Client: The target is the bacterial ribonuclease VapC: MLVDTDVLIWYMRGNRNAFNAIEKKNNFHISVITYIELVQGMRNKMELNALRKSLRNWNVSIIYITEEISAKAMFYVEQHYLSQSIELADVFIGATAVAYGLPLLTGNEKHYKPLKDVRVTRFHP

The starting minibinder is: MTEEEQKRAAREALEEFLRVVKERPDDEKAPDDALSRVFSMVELLTIDSAREMLEVLKNLDFELPGKDVLEEKVRKQLKKLEEQQ

Consultant: Every structure and outcome here is computed rather than measured.

Client: Evaluate M to E at position 41: better binder, worse binder, or equivalent?

Consultant: Far worse, by prediction. The binder's M41, in helix 2, rests against target M46 and E47, and the mutant has no reliable bound arrangement. Glutamate probably gives up greasy packing while bringing negative charge beside E47.

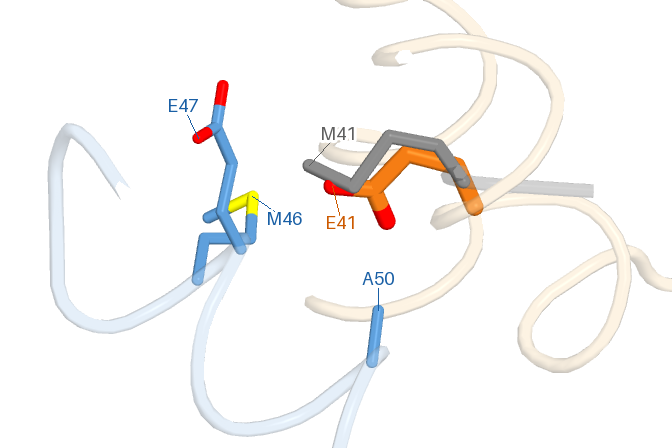
M to E at position 41 near target M46 and E47, with the old side chain gray, the new one orange and target residues blue. Here and below, any dashes link polar atoms that lie close in one sampled model; the text goes by what most predictions agree on, which may be fewer bonds.

Client: What does V to A at position 69 do to binding?

Consultant: It weakens predicted binding. In helix 4, valine touches target G14, R16 and F19. Alanine, being smaller, loses R16, and a new hydrogen bond from binder D68 to that arginine apparently cannot compensate.

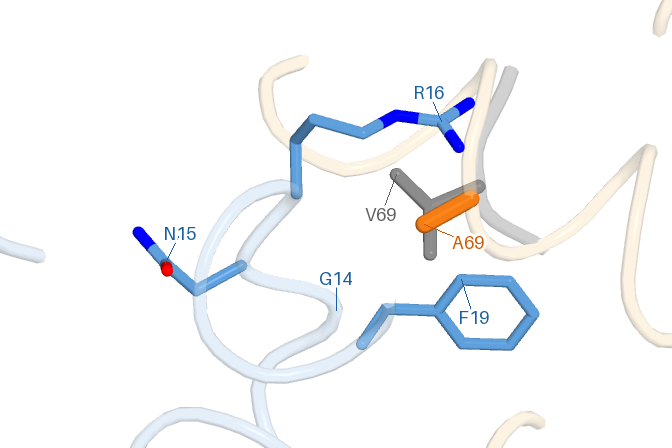
V to A at position 69, with target G14, R16 and F19.

Client: Would you expect E to P at position 43 to loosen the hold on the target?

Consultant: No, the modelled hold is about unchanged. This helix 2 glutamate hydrogen-bonds to target K53 and S54, whereas proline only leans on K53. New contacts elsewhere, including a hydrogen bond from binder K73 to target Y11, may offset the loss. The starting design stays.

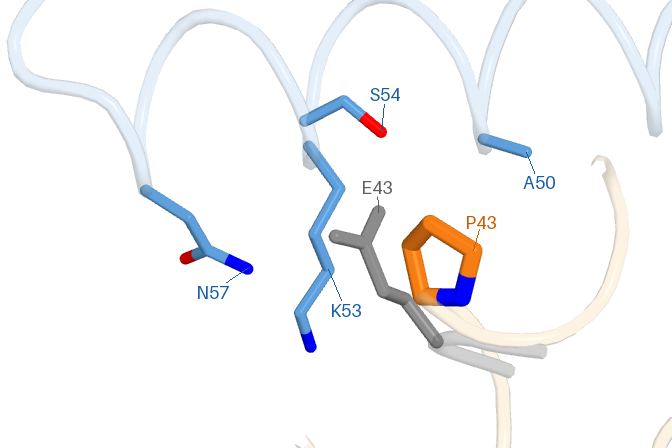
E to P at position 43, with target K53 and S54.

Client: If D to F at position 68 were made, would binding suffer?

Consultant: Yes, predicted binding suffers badly. The helix 4 aspartate only grazes target R16, yet with phenylalanine no convincing complex emerges. So faint a contact explains little, though an acid plausibly suits an arginine neighbour better than a bulky ring does.

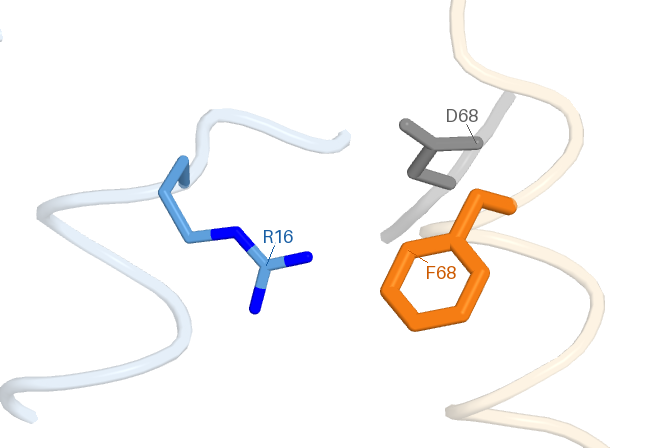
D to F at position 68, overlaid on the earlier design's pose beside target R16.

Client: If S to I at position 40 went into the binder, would the complex be more or less stable?

Consultant: Much more stable, as modelled. Serine in helix 2 hardly reaches target E47 and A50, while isoleucine nestles against M12, M42 and E47, probably filling a largely hydrophobic hollow. Nearby, binder L35, S36 and R37 gain contacts too. This becomes the best design so far.

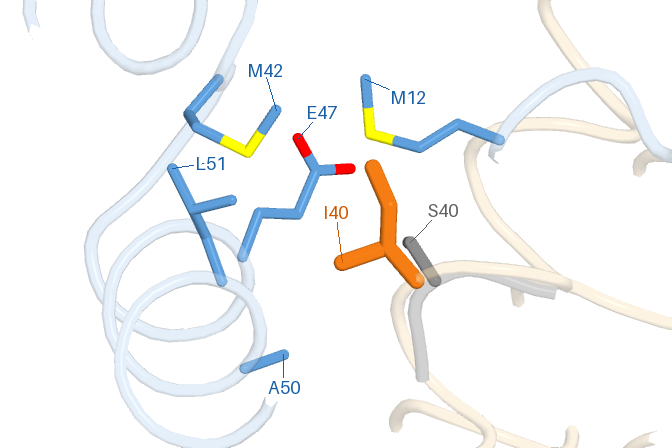
S to I at position 40, with target M12, M42 and E47.

Client: How do I to L at position 40 and M to E at position 53 fare together?

Consultant: They give a better predicted binder, and both are carried forward. Leucine keeps isoleucine's partners and adds target A50 and L51, suggesting a fuller fit. Binder position 53, in helix 3, has no lasting target contact before or after. Neither change appears alone, so the credit cannot be divided.

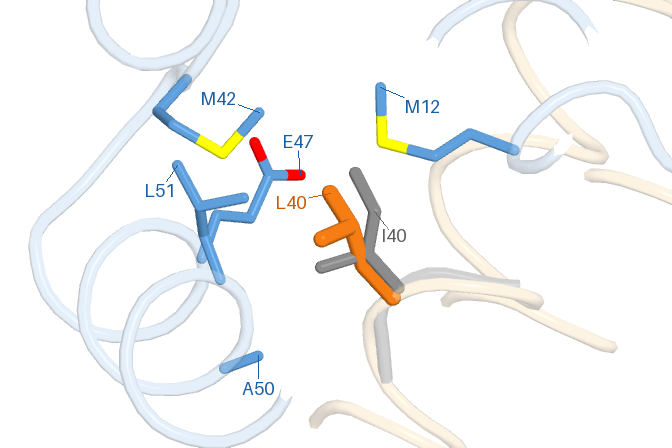
I to L at position 40, with target M12, M42, E47, A50 and L51.

Client: What does E to W at position 43 do to binding?

Consultant: It sharply weakens computed binding. In the best design so far, E43 hydrogen-bonds to target K53 and N57. Tryptophan lies against S54, N57 and W58 but makes neither bond. Its bulk seems a poor trade at this polar spot.

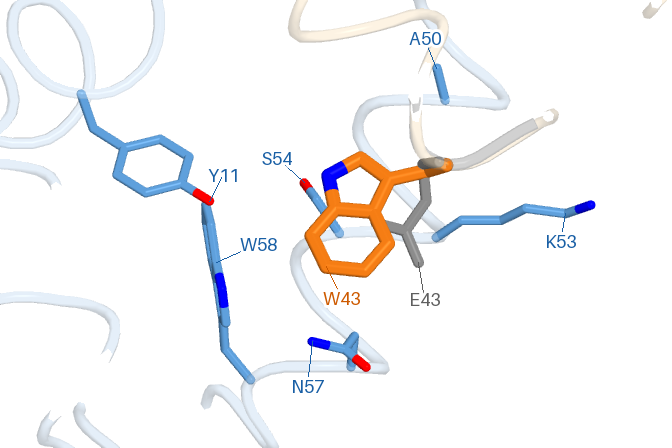
E to W at position 43, with target K53, S54, N57 and W58.

Client: Would you expect K to D at position 29 to loosen the hold?

Consultant: Yes, the predicted hold loosens. Neither side chain at this helix 2 position steadily touches the target, so the contacts offer no explanation.

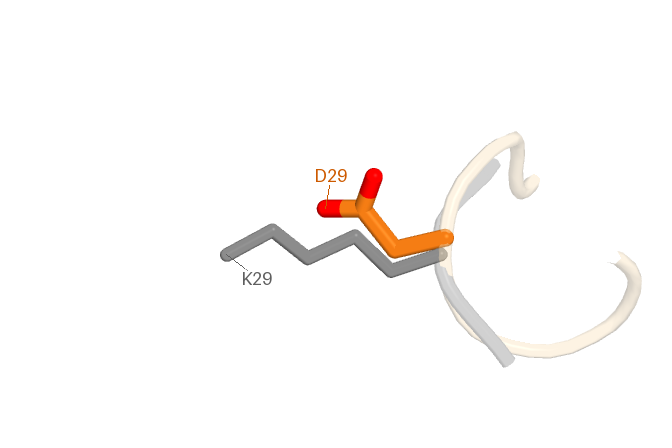
K to D at position 29, with no target residue close enough to draw.

Client: If R to K at position 37 were made, would binding suffer?

Consultant: Yes, it is predicted to. Despite lying near the target's positive R43, this helix 2 arginine forms a salt bridge with E47 and a hydrogen bond to the G41 backbone. Lysine keeps only the contact with R43. Charge alone seems insufficient without arginine's reach and branched tip.

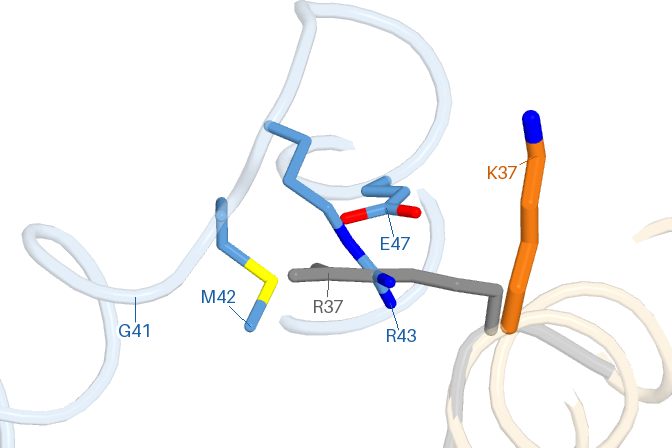
R to K at position 37, with target G41, R43 and E47.

Client: With R to W at position 37, would the complex be more or less stable?

Consultant: Far less stable, by prediction. Tryptophan touches target R43 and E47 but lacks the salt bridge and backbone bond, and binder D32 and L40 each lose a contact. As with lysine, arginine's polar links appear to be what is missing.

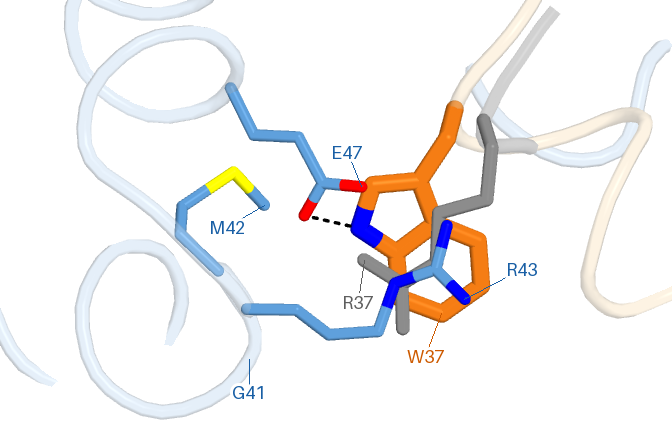
R to W at position 37, with target G41, R43 and E47.

Client: Evaluate E to P at position 43 on the best design so far: better, worse, or equivalent?

Consultant: Worse, as computed. Proline retains target K53 but loses S54 and the hydrogen bond to N57, while binder D32, L35 and S36 slip off target M12 and R13. A change tolerated in the starting design may cost more once these neighbouring contacts exist.

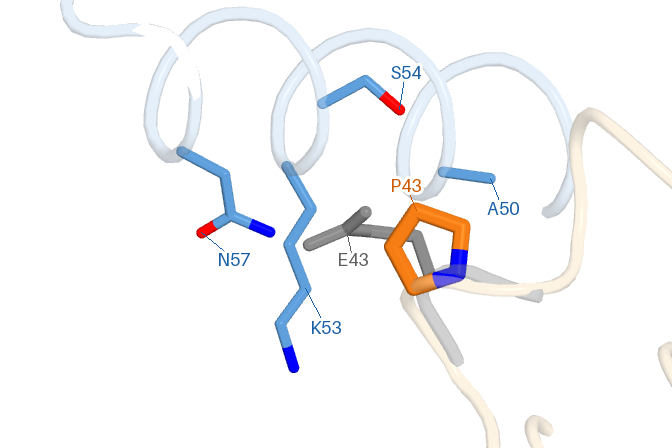
E to P at position 43, with target K53, S54 and N57.

Client: What does V to A at position 69 do in this background?

Consultant: It weakens predicted binding again. Alanine still meets target G14 and F19 but falls short of R16, suggesting that valine's extra bulk matters in both backgrounds.

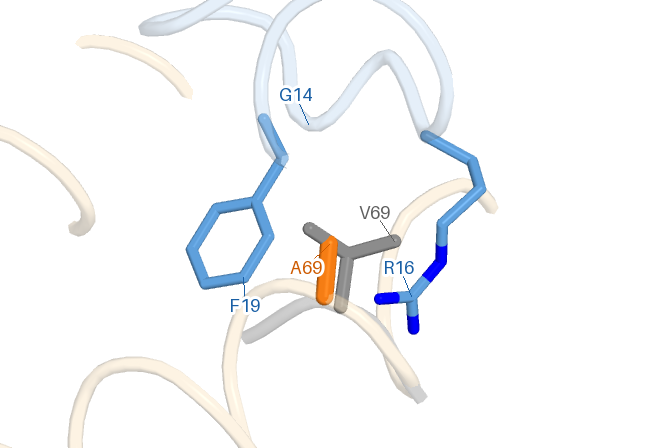
V to A at position 69, with target G14, R16 and F19.

Client: Would you expect K to N at position 80 to loosen the hold?

Consultant: No, the modelled hold is about the same. The helix 4 lysine only brushes target N57, so asparagine probably loses little by making no steady contact. Binder D33 gains a salt bridge to target R43, but the mutant is not kept.

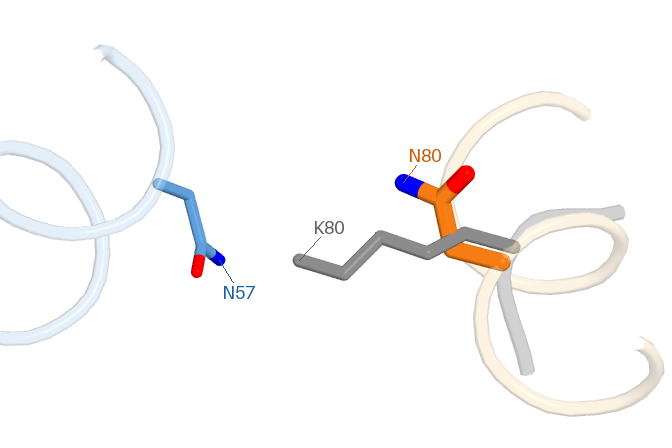
K to N at position 80, with target N57.

Client: If K to M at position 73 and K to N at position 80 were both made, would binding suffer?

Consultant: Yes, severely, by prediction. Methionine in helix 4 touches target Y11 and F19 but loses lysine's hydrogen bond to Y11, and binder F39 also leaves that tyrosine. N80 again has no steady contact. Since it was harmless alone, position 73 is the likely cause.

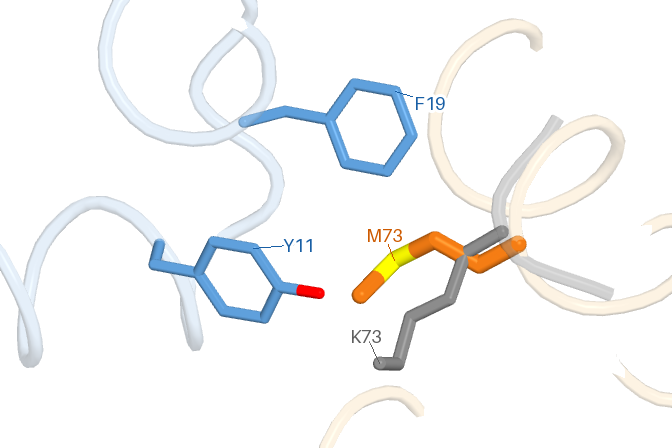
K to M at position 73, with target Y11 and F19.

Client: With M to P at position 1 and E to P at position 43, would the complex be more or less stable?

Consultant: About equally stable, as modelled, so neither is kept. P43 again holds target K53 and loses S54 and N57. P1, in the opening loop, keeps target M46 and adds N49, while binder Q6 also reaches M46. Those gains may offset the cost P43 shows alone.

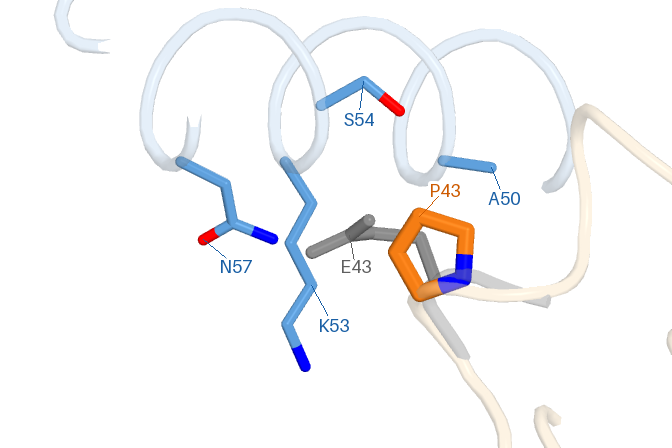
E to P at position 43, with target K53, S54 and N57.

Client: Evaluate F to M at position 39: better, worse, or equivalent?

Consultant: Better, by prediction, and it is kept. The helix 2 phenylalanine touches target Y11, M12, G14 and F19, and methionine keeps only Y11 and M12. However, binder K73 now packs against Y11, and Q6 against M46. A flexible chain may let its neighbours settle, though the contacts alone don't establish why it helps.

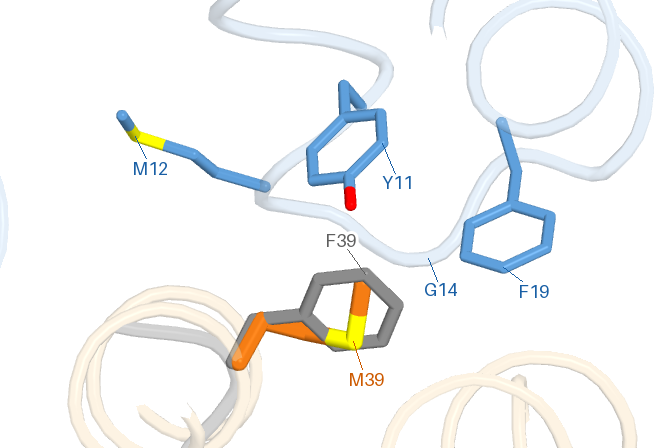
F to M at position 39, with target Y11, M12, G14 and F19.

Client: Which design is best overall?

Consultant: The one carrying M39, L40 and E53, predicted to bind far better than the start: MTEEEQKRAAREALEEFLRVVKERPDDEKAPDDALSRVMLMVELLTIDSAREELEVLKNLDFELPGKDVLEEKVRKQLKKLEEQQ

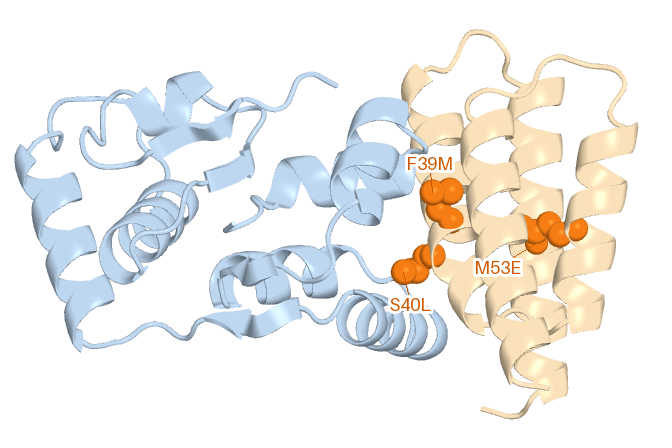
The final complex, with the target pale blue, the binder pale orange and side chains that differ from the start as orange spheres.

Client: What does this target want from a binder?

Consultant: The predictions favor an interface carried by helices 2 and 4, with hydrophobic side chains at its centre. Binder L40 sits against target M42, A50 and L51, M41 against M46, M39 against Y11 and M12, and V69 against R16 and F19.

Around these, they favor specific polar partners: binder R37 for target E47, E43 for K53 and N57, and K73 for Y11. Binder D68 and E72 also pair with target R16, and K76 with E23, though positions 72 and 76 are never varied. Position 80 tolerates asparagine.

They disfavor glutamate at binder position 41, aspartate at 29, shrinking 69, even lysine at 37, and large aromatics at 37, 43 or 68. Proline at 43 depends on its context and brings no predicted gain.